# Minibinder against a Spiroplasma UPF0236 family transposase-like protein

The starting design was an 89-residue, three-helix minibinder set against a UPF0236 family transposase-like protein from an unclassified Spiroplasma. All structures and binding outcomes here were computed, not measured.

Target: MLKINNNVKTLENKHWFSLFATHKNMYTNKCEQLANEYEKLDEYLYKYHYRLKQGYKVVHFALRTIITIFGDVTFKRRRYKYWNQKSGKFEYVCLLDKEIGLLPKQRIYFDVQFKVLNLLGDGKRYRDVLDALNHCYISKASISSILNKYDIAEYFQLAEKETKTKIDVKNKDLYIRLLAKLIW

Starting design: SEEERRRRILERKLEQVRPTFRLMVEQYAKEEEDGDDERRITLEDFRDIVLIAVLIKKALKNGASEEKVLRIKGALHAFMQEMAEKFAQ

Predicted structure:
């Protein structure tokens, strides 16, 4: 695996262009690696998930595409049919989607969502968020939808305090210790 | 029950978050001591794991729908994949 940070300071201009080509390949490989990891997890679920012993049956493989910071990731995973006693009818599910927390029809992966939240927490306007993420086809409505999905009053309060207090070595240590209190 | 299952999932996720935060603090301090020009663990990473922790703790306190549990699972899964990349170097 190529380590970008180790090479940047020592590269001549010719090596700099070669490094950019390597960066492109790393992102493409990252998308492929992620897709492969999801498909491996889907295979694991097919072999070992306890719901298979509860009468879940494979219907077919289905493709899904999500938008990540690295680009589009497309993977296939199994769709299952099961009897839902509470609804009194057969229902369908992709166990992989449940395992990795993908909602139905969700297109924007959580890495992009968290980047949006961080930019807003830094005081950026929606337009500035769209500009920073112009390689992702998101809209102002997408930004609003992301905000509505998260009960993040504490997150915005924390980000606002960070923005008003410039981060230096002393502030970084205090900030991290304050963050620890939110986790415990 | 389904409610109990969701609670157990959230508790396991919170127990995953806490050691991860400790490792991030250790790595962040190590990168400071080593004088690295480009940090792998960033303050943005700390904000992200805190957001996840806050979502988990609120869901445990207030009860969580299946949708909220899925959102937390997905957010943490994405975060842990990114952290695995940073720690593998």
């Amino acid at each position: 695996m190529l380590k970008i940070n180790n090479n940047v300071k020592t590269l001549e201009n010719k090596h700099w262009f070669s490094l950019f080509a390597t960066h492109k390949n790393m992102y493409t490989n990252k998308c492929e690696q992620l897709a492969n990891e999801y498909e491996k997890l889907d295979e694991y679920l097919y072999k070992y998930h306890y719901r298979l012993k509860q009468g879940y049956k494979v219907v077919h493989f289905a493709l899904r595409t999500i938008i990540t910071i690295f680009g589009d990731v497309t993977f296939k995973r199994r769709r299952y049919k099961y009897w839902n006693q509470k609804s009194g009818k057969f229902e369908y599910v992709c166990l992989l989607d449940k395992e990795i927390g993908l909602l139905p029809k969700q297109r924007i992966y959580f890495d992009v969502q968290f980047k949006v939240l961080n930019l807003l927490g830094d005081g950026k306007r929606y337009r500035d968020v769209l500009d920073a993420l112009n390689h992702c086809y998101i809209s102002k409505a997408s930004i609003s939808s992301i905000l509505n999905k998260y009960d993040i009053a504490e997150y915005f309060q924390l980000a606002e305090k960070e923005t008003k207090t410039k981060i230096d070595v002393k502030n970084k240590d205090l900030y991290i210790r304050l963050l620890a209190k939110l986790i415990w | 029950s389904e409610e109990e299952r969701r609670r157990r999932i959230l508790e396991r996720k919170l127990e995953q978050v806490r050691p991860t935060f400790r490792l991030m603090v250790e790595q962040y301090a190590k990168e400071e001591e080593d004088g690295d020009d480009e940090r792998r663990i960033t303050l943005e990473d700390f904000r992200d794991i805190v957001l996840i922790a806050v979502l988990i703790k609120k869901a445990l306190k207030n009860g969580a729908s299946e949708e909220k549990v899925l959102r937390i699972k997905g957010a943490l899964h994405a975060f842990m994949q990114e952290m695995a990349e940073k720690f593998a170097q």

Binder helix 1 lay against the target's largely hydrophobic C-terminal stretch, I176 to W184. Helix 2 shared that surface and reached across to target F114, N118 and Y155, while helix 3 covered target K98 to L103 and F110.

1. Swapping D to G at position 37 and R to K at position 47 gave a large predicted loss against the starting design, with no reliable placement. Binder R47 had hydrogen-bonded to target N118 and formed salt bridges with D122 and E162, a network lysine may not span. Glycine may also have loosened the binder's loop.

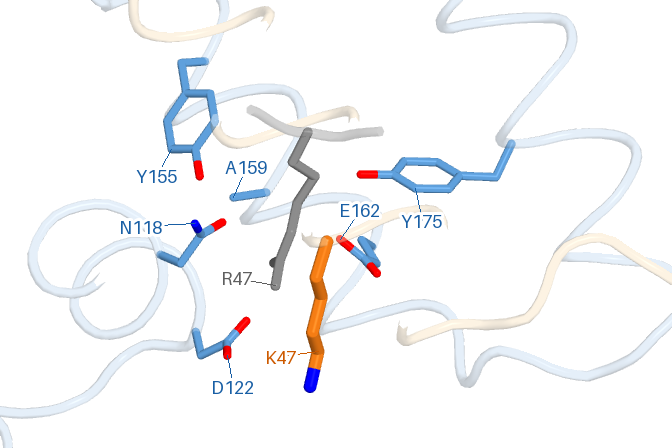
R to K at position 47, overlaid on the earlier pose near target N118, D122 and E162, with the old side chain gray, the new orange and target residues blue. Throughout, dashed lines are the polar contacts of just the one model drawn; the text counts only contacts that most of the models share.

2. The mutant with D to W at position 37 and G to H at position 74 was predicted to associate far less readily, and found no convincing pose. Binder D37 had no lasting target contact, while G74 grazed target I100, G101 and F110. Histidine may not have fitted there, though neither swap was tested alone.

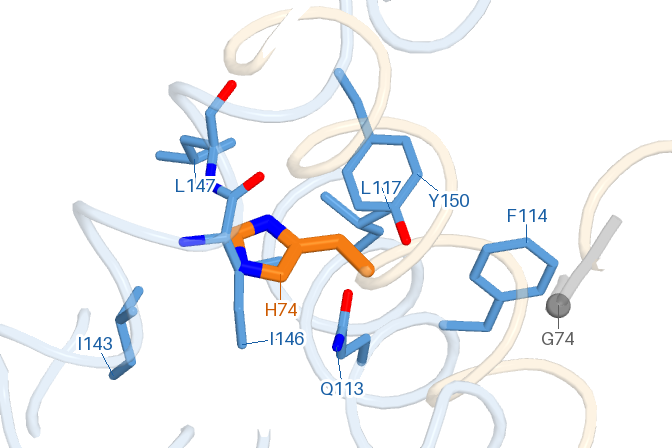
G to H at position 74, overlaid on the earlier pose with target F114, L117 and Y150.

3. F to H at position 21 with V to A at position 25 probably impaired binding severely, leaving the modelled complex uncertain. Binder F21 had nestled among target L179, A180, I183 and W184, and V25 had brushed target I176. A polar ring and a smaller neighbour presumably covered this greasy patch poorly.

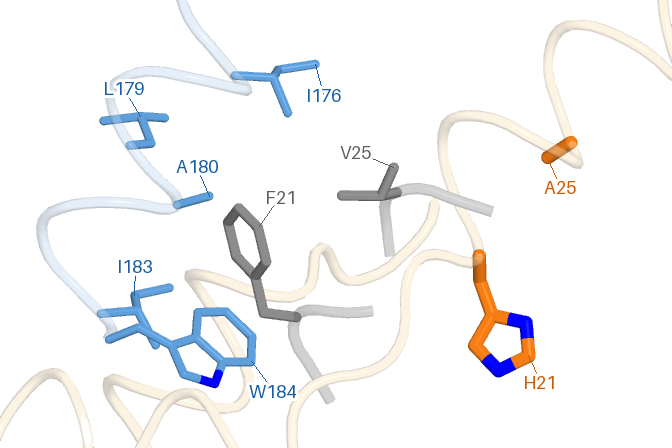
F to H at position 21 and V to A at position 25, overlaid on the earlier pose beside target I176, L179 and W184.

4. The predicted outcome for L to F at position 51 and L to I at position 70 was a gain, making this the running best. Binder F51 kept target F114 and Y155 and exchanged I152 for Y150 and L158, suggesting that a ring suited this aromatic pocket. Binder I70 stayed on target G101 and L103 and traded K98 for L102. Either swap could have helped.

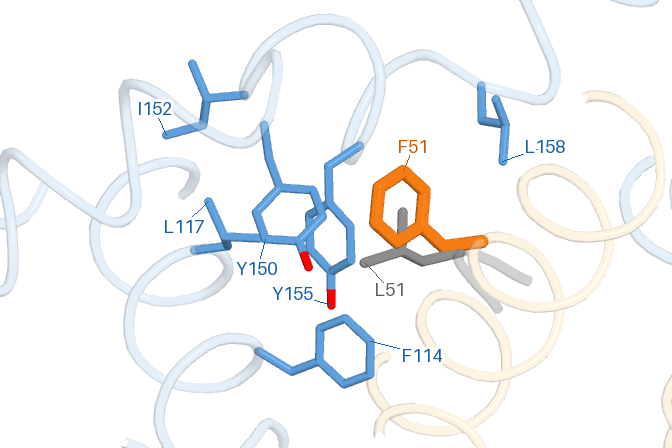
L to F at position 51, among target F114, Y150, Y155 and L158.

5. With V to L at position 25, F to I at position 51 and E to G at position 67, the binder was expected to associate far less readily than the running best. No dependable pose emerged. Isoleucine removed the ring from the aromatic pocket, and glycine removed a side chain resting on target L103 while possibly weakening helix 3.

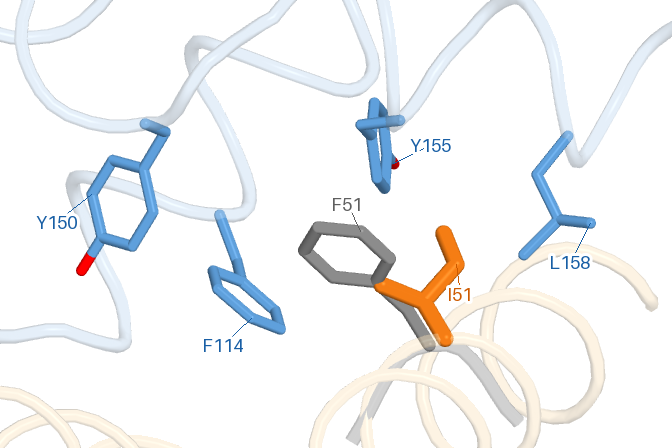
F to I at position 51, with target F114, Y150, Y155 and L158.

6. E to K at position 44, K to I at position 57 and R to K at position 71 greatly impaired predicted binding, and the mutant could not be placed with confidence. Binder E44 had paired with target K115, so lysine likely brought repulsion. Isoleucine could not replace binder K57's hydrogen bonds to the target backbone at L182 to W184. Binder R71's packing on target L103 and F110 may also have suffered.

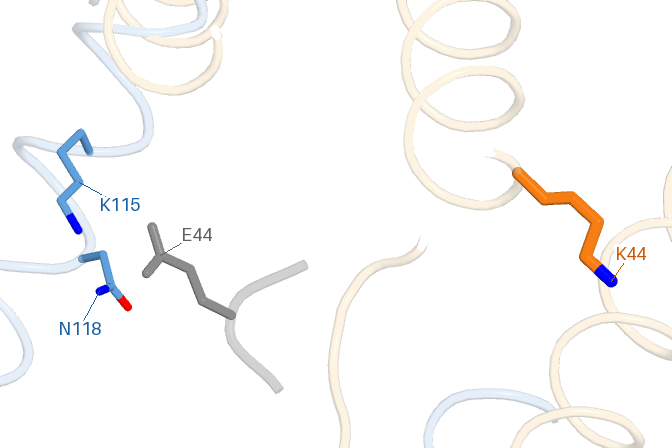
E to K at position 44, overlaid on the earlier pose beside target K115 and N118.

7. V to A at position 50 with A to M at position 75 produced a computed gain, and both were carried forward. Binder A50 kept target L179 but gave up L182 and I183. Binder M75 retained target F110 and F114 and also reached Y150. Flexible methionine may have filled space between these rings, although its contribution was not isolated.

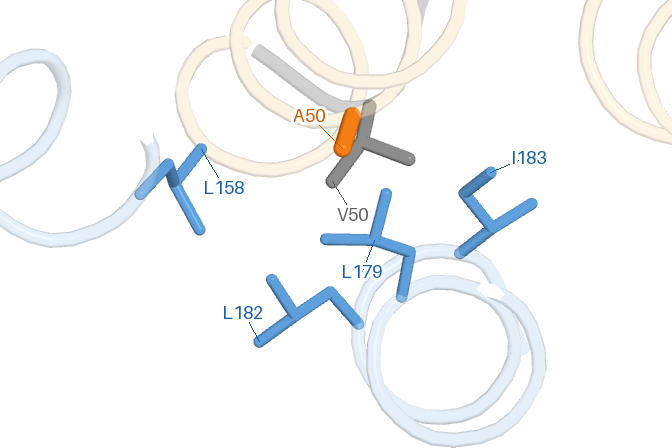
V to A at position 50, near target L179, L182 and I183.

8. The mutant with Q to E at position 16, R to K at position 18 and D to N at position 48 was predicted to associate about as readily as the running best, which stayed unchanged. Binder N48 preserved the hydrogen bonds to target N118 and Y155, suggesting that they needed no charge. Binder K18 kept target W184 but lost the backbone bond to I183, and position 16 remained without steady contact.

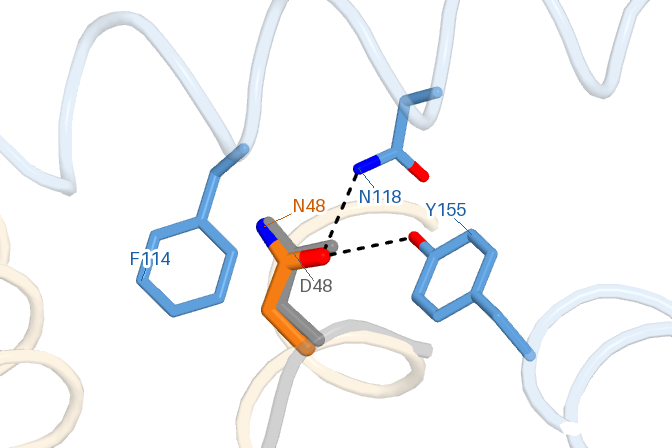
D to N at position 48, with target F114, N118 and Y155.

9. R to E at position 5, R to E at position 71 and M to A at position 75 made little difference to predicted binding and were not kept. The first swap removed a positive charge near target R51. Binder positions 71 and 75 both lost target Y150, while E71 picked up target L103. Gains and losses may have cancelled.

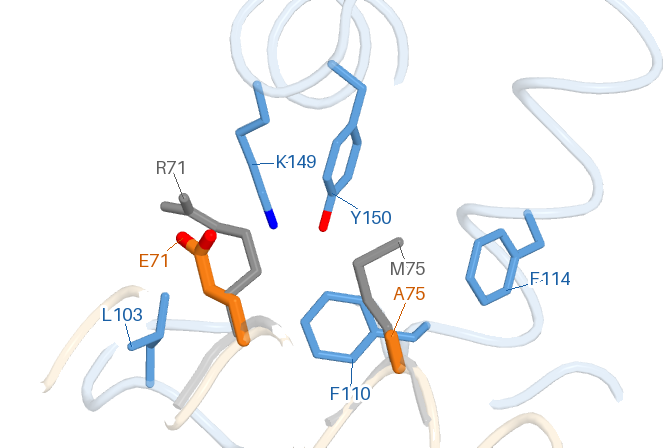
R to E at position 71 and M to A at position 75, near target L103, F110, F114 and Y150.

10. For A to R at position 50, F to L at position 51 and E to D at position 67, the prediction was a heavy loss, with no trustworthy pose. Binder A50 had sat against target L179, in hydrophobic surroundings ill suited to a long, charged side chain. Arginine was a likely cause, since the starting design had accommodated L51, but the swaps were not separated.

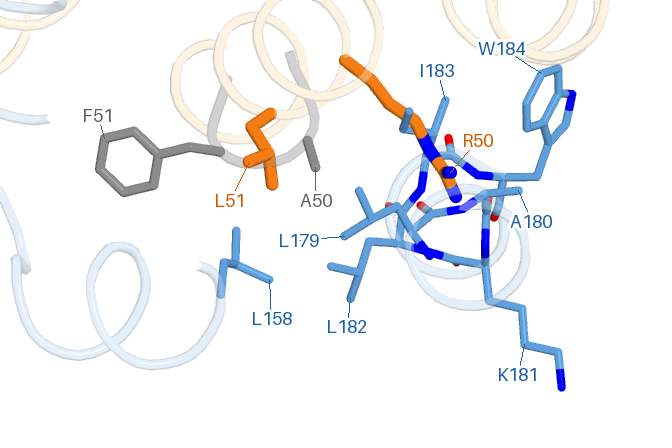
F to L at position 51 and A to R at position 50, overlaid on the earlier pose near target L158, L179 and L182.

11. The mutant with V to K at position 54, K to L at position 57 and K to Y at position 73 was modelled as associating less readily. Binder K54 brought charge against target L158 and L182, and L57 lost the hydrogen bonds to the target's C-terminal backbone. Binder Y73 touched target E99 but gave up the salt bridge to it and the backbone bond to K98. Any of these could have contributed.

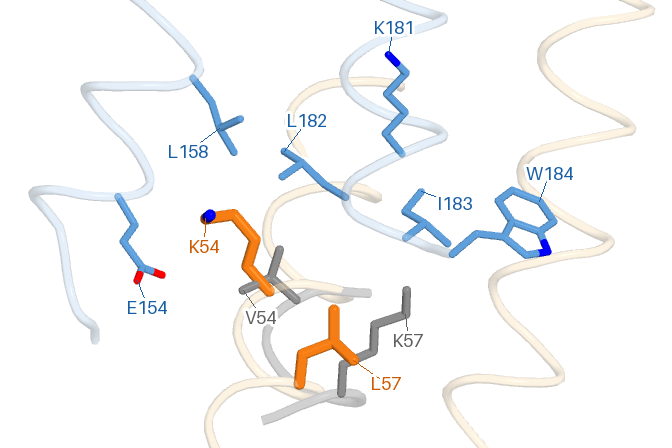
V to K at position 54 and K to L at position 57, with target E154, L158 and L182 to W184.

12. K to N at position 58 with I to H at position 70 was expected to impair binding. Binder K58's salt bridges with target D151 and E154 gave way to a hydrogen bond to E154. Binder H70 only skimmed target K98, G101 and L103, where isoleucine had packed. Weaker charge pairing and looser packing were both plausible causes.

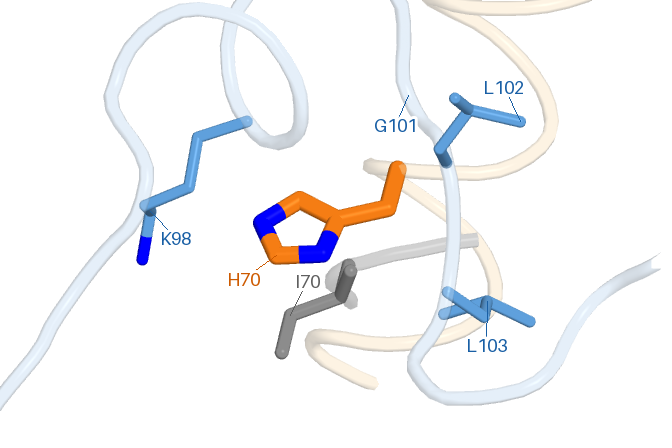
I to H at position 70, beside target K98, G101, L102 and L103.

13. The computed outcome for R to M at position 5, A to L at position 53 and H to F at position 77 was a wash, so the running best stood. Binder L53 added target L182, F77 added target L41, and M5 grazed target Y50. However, the pose shifted and binder F21 and L43 left target I176, perhaps offsetting the new packing.

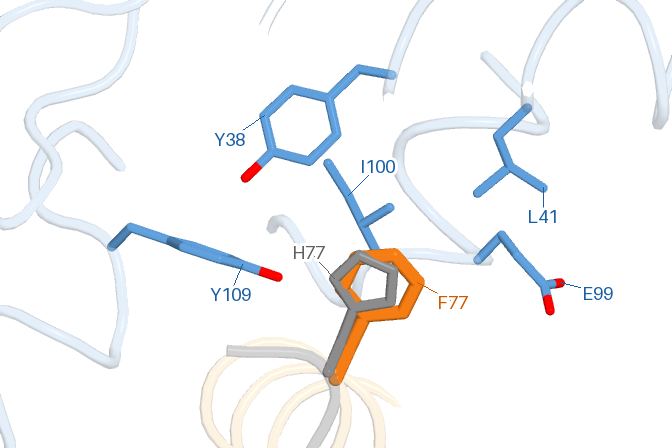
H to F at position 77, near target Y38, L41 and I100.

14. With L to Q at position 55, E to D at position 67 and R to E at position 71, the mutant was predicted to associate more readily and became the running best. Binder Q55, like the leucine it replaced, had no steady contact, and D67 stayed on target L103. Binder E71 kept target F110 and formed a salt bridge with K149 and a hydrogen bond to Y150. That pairing may explain the gain, but it did not form in mutant 9, where E71 came with A75.

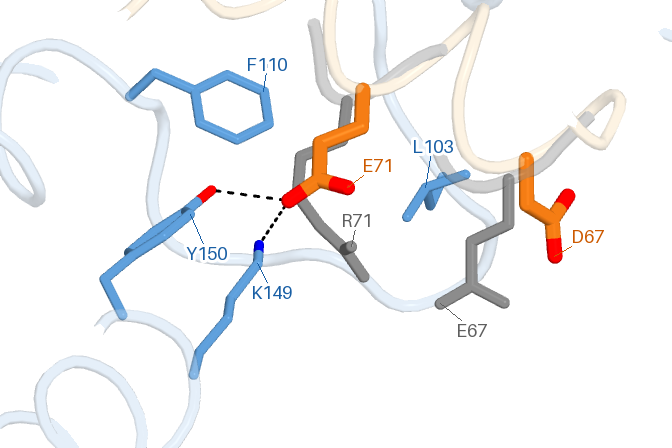
R to E at position 71 and E to D at position 67, with target L103, F110, K149 and Y150.

15. R to E at position 5, R to K at position 18 and I to V at position 41 left predicted binding about the same and were not adopted. Binder E5 hydrogen-bonded to target Y50, where arginine had sat near the like-charged target R51. Binder K18 lost target I183 but held W184, and loop position 41 still made no lasting contact.

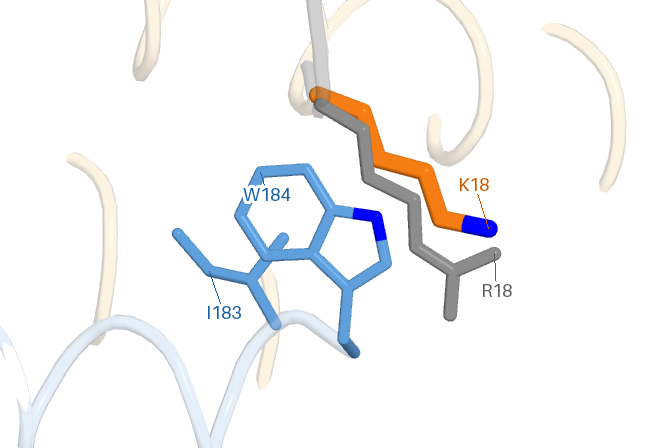
R to K at position 18, beside target I183 and W184.

16. R to K at position 18 with T to S at position 42 was a predicted wash, leaving the running best in place. Binder K18 again lost target I183 and kept W184, while position 42 had no steady contact before or after. Arginine's backbone hydrogen bond therefore appeared dispensable.

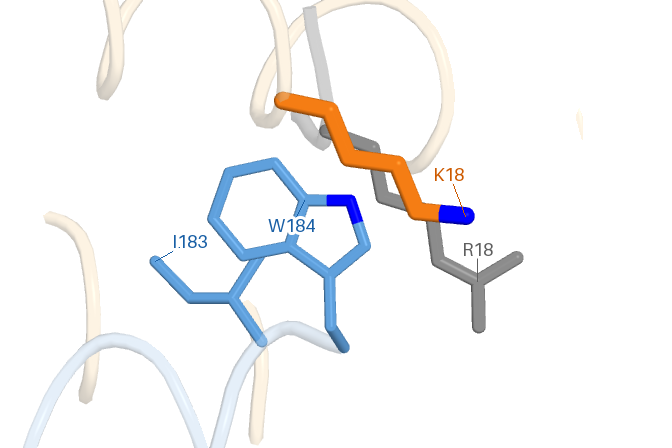
Target I183 and W184 next to the R to K swap at position 18.

The overall best was mutant 14, which differed from the start by A50, F51, Q55, D67, I70, E71 and M75. It was predicted to bind far better than the starting design, with a confidently modelled interface.

Final design: SEEERRRRILERKLEQVRPTFRLMVEQYAKEEEDGDDERRITLEDFRDIAFIAVQIKKALKNGASEDKVIEIKGMLHAFMQEMAEKFAQ

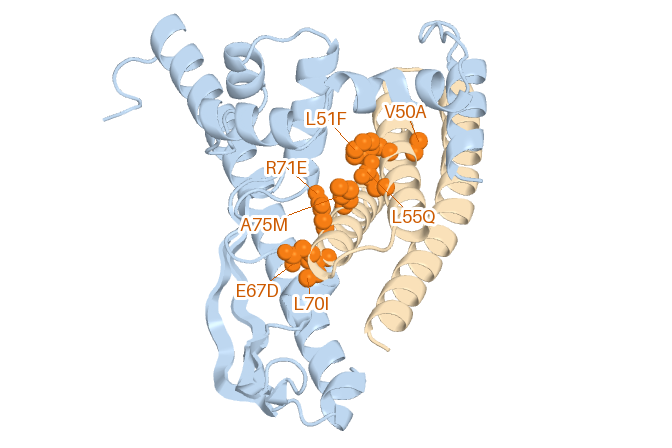
The whole final complex, with the target pale blue, the binder pale orange and side chains that differ from the start as orange spheres.

The predictions favored hydrophobic packing across all three binder helices, although grouped swaps left each position's share an inference. The best design had an aromatic ring at position 21 against target I176 to W184, another at 51 among target F114, Y150 and Y155, and a small nonpolar residue at 50. A branched aliphatic side chain at 70 covered the target loop from G101 to L103, and methionine at 75 lay among target F110, F114 and Y150.

Around that core, the predictions favored binder acids at 44 and 71 facing target K115 and K149, arginine at 47 and aspartate or asparagine at 48 bonding to target N118, and lysines at 57, 58 and 73 meeting the target's C-terminal backbone, E154 and E99. Binder positions 5 and 18 tolerated the swaps tried. The predictions argued against combinations that put histidine at 21, 70 or 74, placed positive charge at 44, 50 or 54, introduced glycine at 37 or 67, or removed those lysines.